The binder covers an exposed strand edge on its target and the partly hydrophobic surface beside it. The target is AMP nucleosidase from an Alphaproteobacteria bacterium, and the binder is a 91-residue minibinder. All structures and binding effects described here come from computation, not from measurement.

Target sequence: MSENKITIIAESFEAAALEFHRSKLSSKGYRMDGKITSQKFEYMDGPERKDLFDGKPMYSVCFIKDS

Starting binder sequence: SNESEFENVLELMKSAKVLKIAEGAPDEEVIAALRRIVKNPRLLRKAIAAFRIMRRMGGKFELGIALEDDSLYIYATNSKGERLFFILKIN

This is the structural model for those sequences.
């Protein structure tokens, strides 16, 4: 039931922040849910955990729509 | 009149190549389709990584892919209705 949620995952902090402004989500009633965070992503290849994006941290930010 | 709110985020996707992926499609089929769309090998690896993240979230999805300037944009909606937008660099 997260129809009001948009997640952006970007290679840089600036790209994630810029997209919020460029897409004008604030004028559409969206607010940033928390702050821009970074994390490494992995996937399972059989029993082995492997890095995505060569182990580089990716920046993610979530937006939710105010009622 | 808010049914198209997400369209502003996807304005850059208007010239996108759209890949519609059936629920349950094997990873190999999706990766092969990505290979036909994304010619740059470094970008293809990033697109596959994005797909693997989307697959973890589960469900069916539509995948839109656009290249503008030196960035690769990938859009997806999972089975819960959540929208996911990747911004990846060519280099």

The binder's fourth strand pairs with the target strand around Thr7 and Ile9, while its third helix lies over the target's Phe41, Leu52 and Phe53. Each variant is made from, and compared with, the parent sequence, meaning the best binder so far.

Would phenylalanine in place of Leu84, together with tryptophan in place of Leu88, be a step backward for this binder? Yes, predicted binding worsens sharply. In the parent, Leu84 rests against the target's Thr7 and Ile9, and Leu88 against its Glu11 and Phe53. The variant has no reliable placement on the target. Larger rings may crowd the paired strands, but neither substitution can be blamed individually.

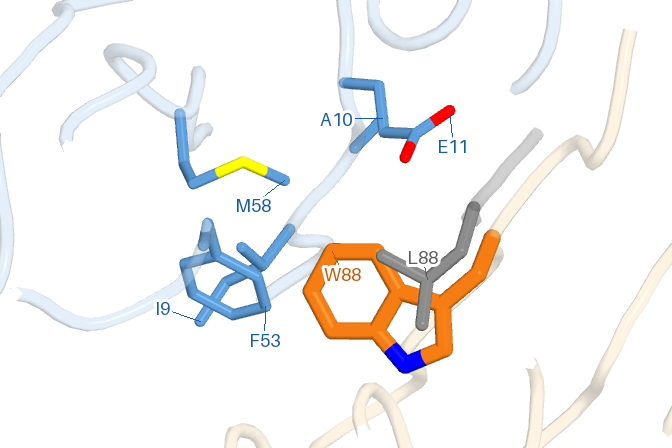
Tryptophan in place of Leu88 near the target's Ile9, Glu11 and Phe53, with the old side chain gray, the new one orange and target residues blue. Each close-up shows one of several predicted models, with close polar atoms joined by dashes; only those that persist from model to model count as bonds in the text.

Would isoleucine in place of Leu84 disrupt binding to the target? No, it enhances predicted binding. Both side chains touch the target's Thr7 and Ile9. Isoleucine branches at its beta carbon, a shape that favors strands, so it may steady the paired edge. This variant becomes the parent.

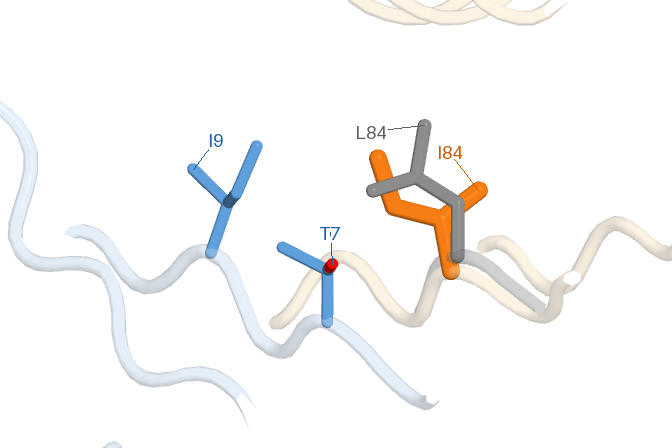
Isoleucine in place of Leu84, with the target's Thr7 and Ile9.

Are tyrosine in place of Glu7 and lysine in place of Leu88 likely to make the binder stickier? No, it is predicted to be far less sticky, and its position on the target becomes uncertain. Glu7 only grazes the target's Lys28, whereas Leu88 nestles against the target's Glu11 and Phe53. Putting a charge into that packed site is a plausible cause, though the tyrosine could also contribute.

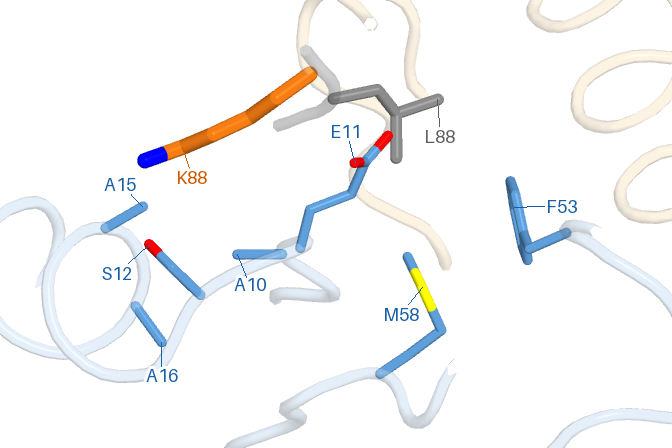
Lysine in place of Leu88, overlaid on the parent's pose, near the target's Glu11, Phe53 and Met58.

Will lysine in place of Glu7, with leucine in place of Phe85, let the binder engage the target more strongly? Yes, the prediction is for stronger engagement. On the first helix, the new lysine brushes the target's Glu19, Arg22 and Ser23 instead of Lys28. Leu85 keeps the backbone hydrogen bonds to the target's Thr7 and Ile9, but packs against Ile8 and Glu19 instead of Ile6. The binder's Ile87 also reaches the target's Ala15. The strand may be seated better, although this variant cannot divide the credit. Both substitutions carry forward.

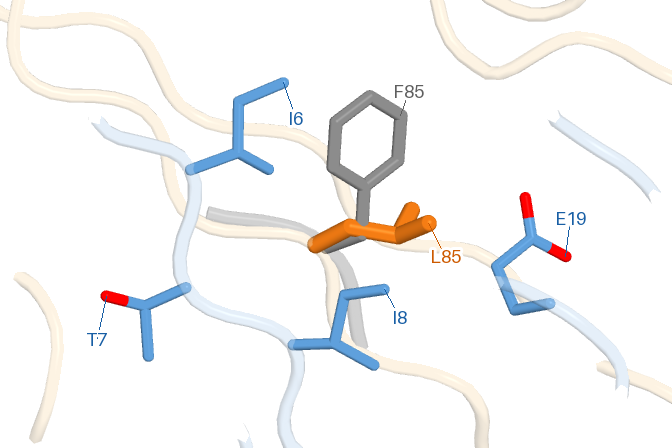
Leucine in place of Phe85, with the target's Ile6, Thr7, Ile8 and Glu19.

Does phenylalanine in place of Arg83 lose or gain affinity relative to the parent? Neither, according to the prediction. The ring preserves packing against the target's Ile6 and the backbone bond to Thr7, adding contact with Glu3 and a backbone bond to Lys5. Further hydrogen bonds form to the target's Glu3 and Asn4, while the binder's Ile87 loses touch with the target's Ala15. These changes may offset one another, and Arg83 stays.

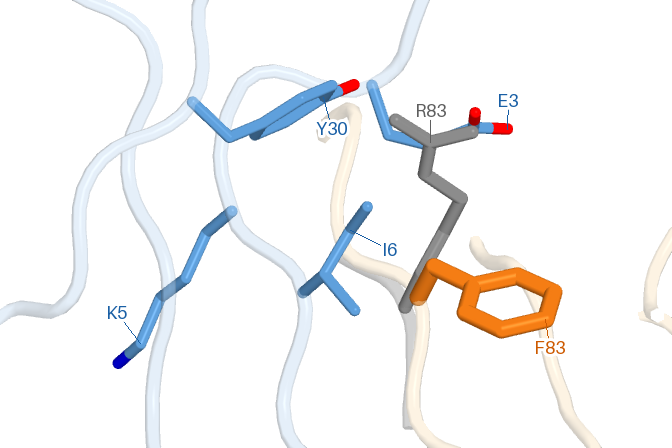
Phenylalanine in place of Arg83, with the target's Glu3, Lys5 and Ile6.

Would glycine in place of Lys7 be a step backward? No, in the model it is more like standing still. Lysine's faint contacts with the target's Glu19, Arg22 and Ser23 disappear at no apparent cost. This suggests that the earlier gain owes more to Leu85, or to removing the glutamate, than to the lysine itself. The parent keeps Lys7.

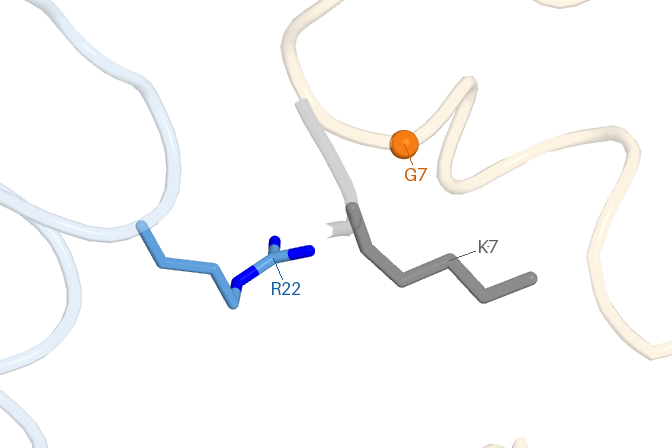
Glycine in place of Lys7, with the target's Arg22.

Would phenylalanine in place of Lys46 disrupt binding? Yes, computed binding is severely disrupted. Lys46, on the third helix, forms a salt bridge with the target's Glu11, and with phenylalanine no dependable complex emerges. An uncharged ring cannot replace that pairing, and its bulk may also be hard to accommodate.

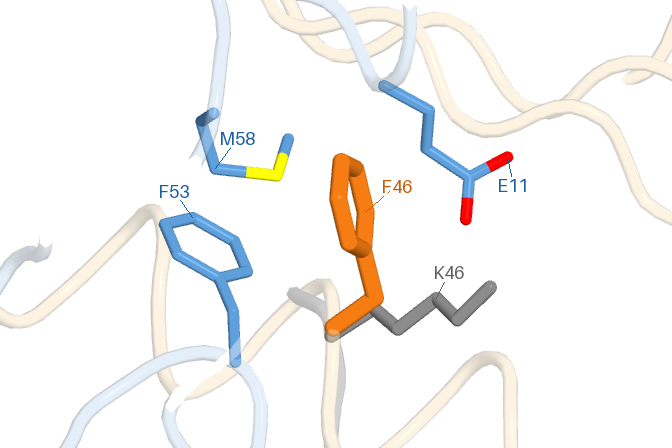
Phenylalanine in place of Lys46, with the target's Glu11, Phe53 and Met58.

Is valine in place of Ile53 likely to make the binder stickier? No, it is expected to be less sticky. Isoleucine touches the target's Phe41, Leu52 and Phe53, while valine retains only Phe41. One carbon fewer seems to leave this hydrophobic patch underfilled.

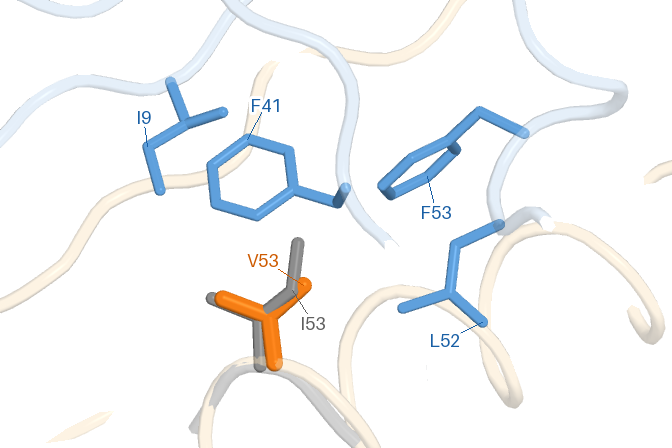
Valine in place of Ile53, with the target's Phe41, Leu52 and Phe53.

Will phenylalanine in place of Ala50 let the binder engage the target more strongly? No, modelled engagement is much weaker, with no convincing bound arrangement. Ala50 only just meets the target's Phe53. Such light contact need not mean spare room, and a ring here probably pushes the third helix away from the target.

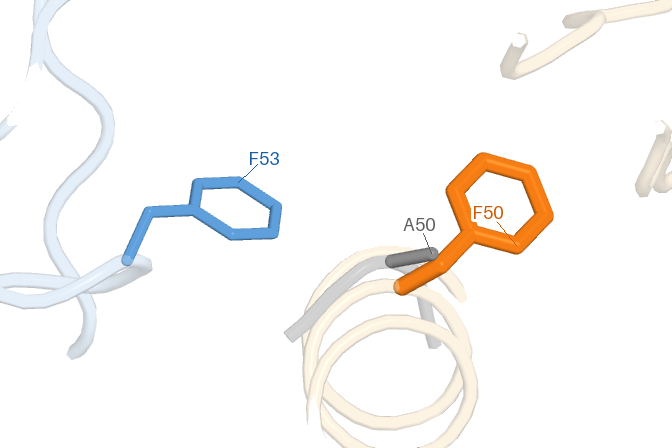
Phenylalanine in place of Ala50, with the target's Phe53.

Does valine in place of Ile84 lose or gain affinity? It gains predicted affinity. In the current parent, isoleucine packs only against the target's Thr7, whereas valine touches both Thr7 and Ile9. Elsewhere, the binder's Tyr73 takes over from its Phe6 against the target's Arg22, and its Phe86 loses contact with the target's Phe53. Valine keeps the beta branch with less bulk, which may let the strands settle together. This variant is the new parent.

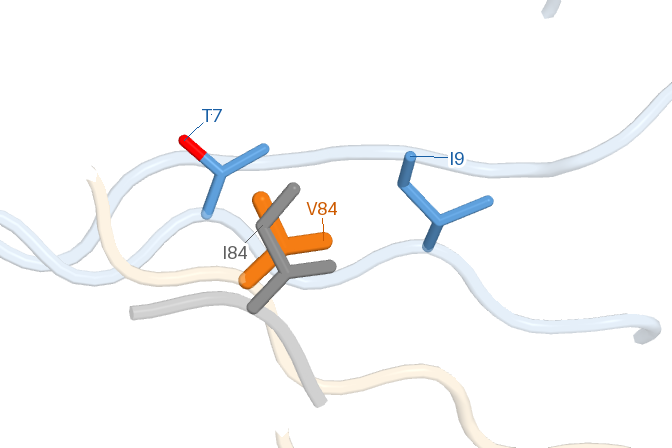
Valine in place of Ile84, with the target's Thr7 and Ile9.

Would tyrosine in place of Phe6 be a step backward? No, predicted binding holds roughly level. Phenylalanine leans on the target's Ile6, while tyrosine makes no lasting contact with the target, so that packing appears dispensable. The parent is unchanged.

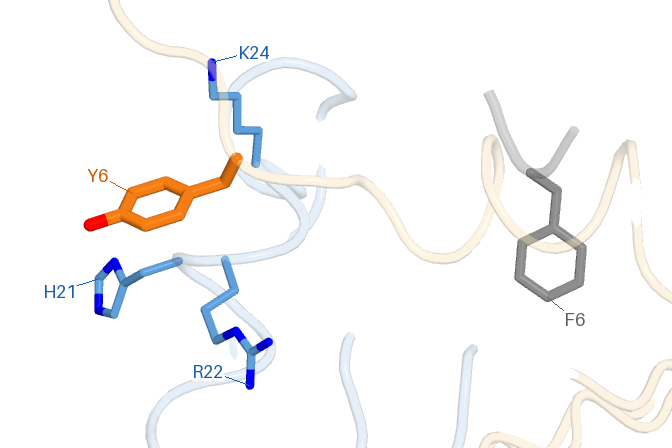
Tyrosine in place of Phe6, with the old binder overlaid on the new pose, near the target's His21, Arg22 and Lys24.

Would aspartate in place of Glu5 disrupt binding? No, computed binding looks undisturbed. The shorter acid keeps the salt bridge to the target's Lys65 and shifts its packing from Lys65 to Tyr30. Either length seems to serve, and Glu5 remains.

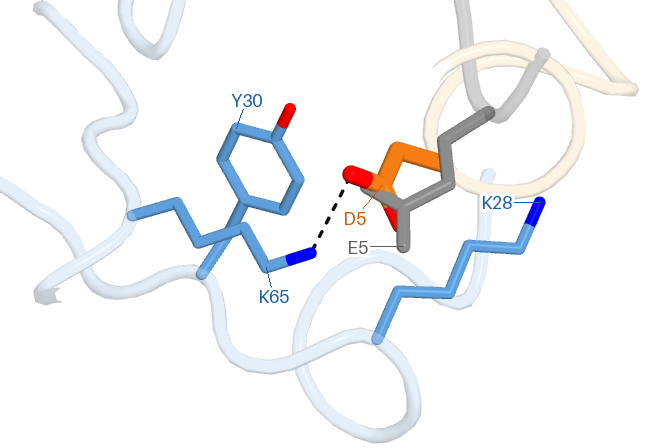
Aspartate in place of Glu5, with the target's Tyr30 and Lys65.

Is threonine in place of Tyr73 likely to make the binder stickier? No, the model makes it far less sticky. From the third strand, tyrosine lies against the target's Arg22, a contact that threonine does not maintain. The binder's Leu85 and Ile87 also lose the target's Ile8, and Ile87 loses Ala15. The ring may therefore brace the neighboring strand as well as offer arginine a flat surface.

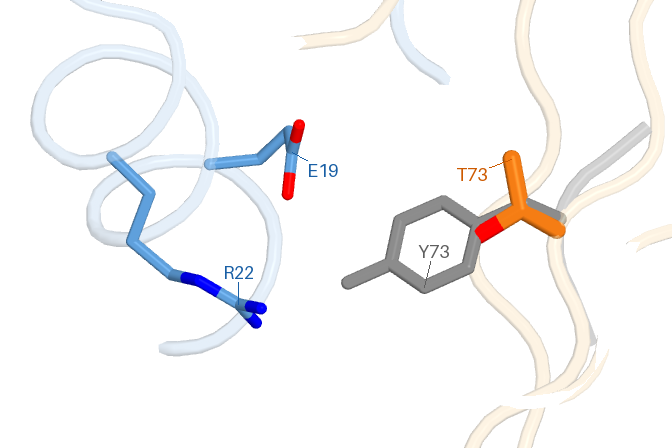
Threonine in place of Tyr73, with the target's Glu19 and Arg22.

Will valine in place of Ala66 let the binder engage the target more strongly? No, predicted engagement weakens. Neither side chain on this second strand makes steady contact with the target, and the binder's Phe6 even regains the target's Arg22. The contacts do not explain the loss, which might arise within the binder's own fold.

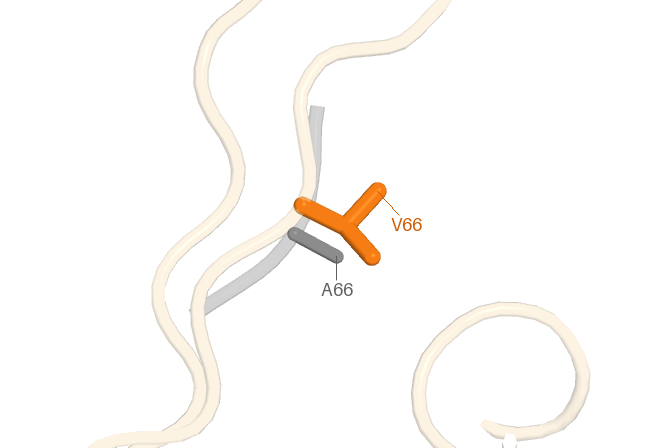
Valine in place of Ala66, with no target residue close enough to be drawn.

Does tyrosine in place of Arg45 lose or gain affinity? It loses predicted affinity. Arginine forms a salt bridge with the target's Asp54. Tyrosine instead packs against the target's Phe53 and Asp54 and hydrogen-bonds to both, while the binder's Tyr73 slips off the target's Arg22. The new contacts apparently fail to repay the lost charge pair and packing.

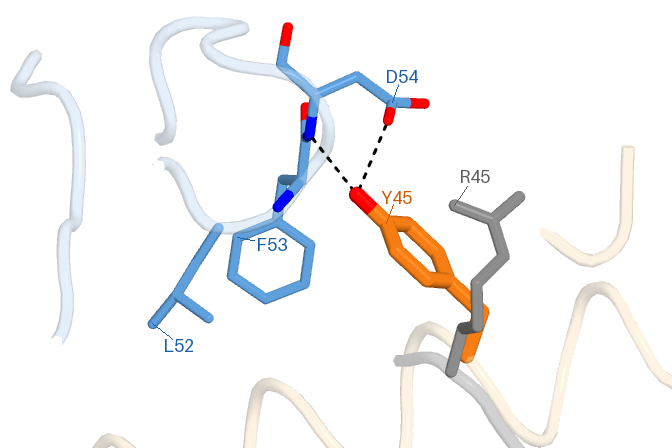
Tyrosine in place of Arg45, with the target's Leu52, Phe53 and Asp54.

Would glycine in place of Leu88 be a step backward? Yes, modelled binding worsens greatly, and no trustworthy complex remains. Glycine has no side chain to set against the target's Glu11 and Phe53, and its flexibility may loosen the strand. This substitution shows on its own that the position matters, consistent with the paired variants carrying tryptophan or lysine there.

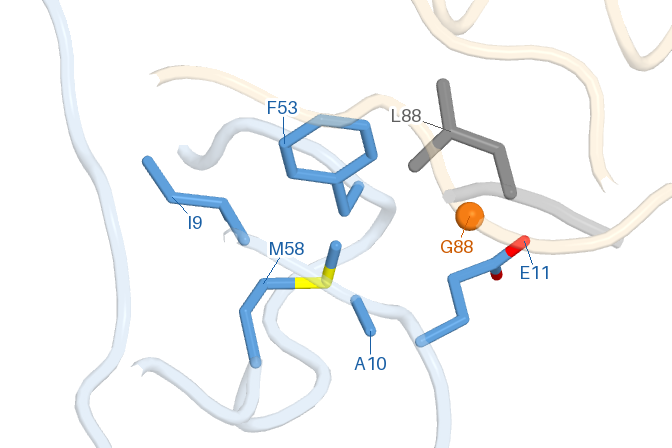
Glycine in place of Leu88, overlaid on the parent's pose, near the target's Ile9, Glu11 and Phe53.

The best design overall carries lysine in place of Glu7, valine in place of Leu84 and leucine in place of Phe85. It is predicted to bind far better than the starting binder, with a confidently modelled interface.

Final binder sequence: SNESEFKNVLELMKSAKVLKIAEGAPDEEVIAALRRIVKNPRLLRKAIAAFRIMRRMGGKFELGIALEDDSLYIYATNSKGERVLFILKIN

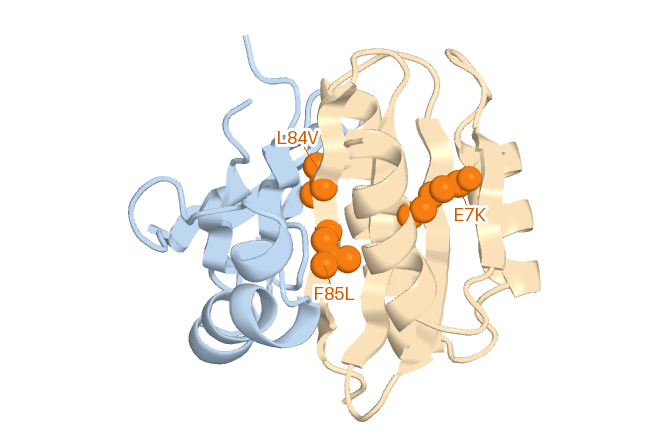
The final complex, with the target pale blue, the binder pale orange and side chains that differ from the start as orange spheres.

For this target, the predictions favor a binder strand that pairs with the backbone of Thr7, Ile9 and Glu11 and carries aliphatic side chains of modest size. On the binder, that means a small beta-branched residue at 84, leucine at 88 and, less certainly, leucine at 85, with Tyr73 alongside to meet the target's Arg22. The third helix does best with Ile53 filling the target's hydrophobic patch, a small Ala50 beside it, and positive Arg45 and Lys46 facing the target's Asp54 and Glu11. Binder positions 5, 6, 7 and 83 tolerate the single substitutions tried. The predictions argue against trading those two salt bridges for aromatic rings, enlarging the binder's Ala50 or Ala66, and shrinking its Ile53, Tyr73 or Leu88.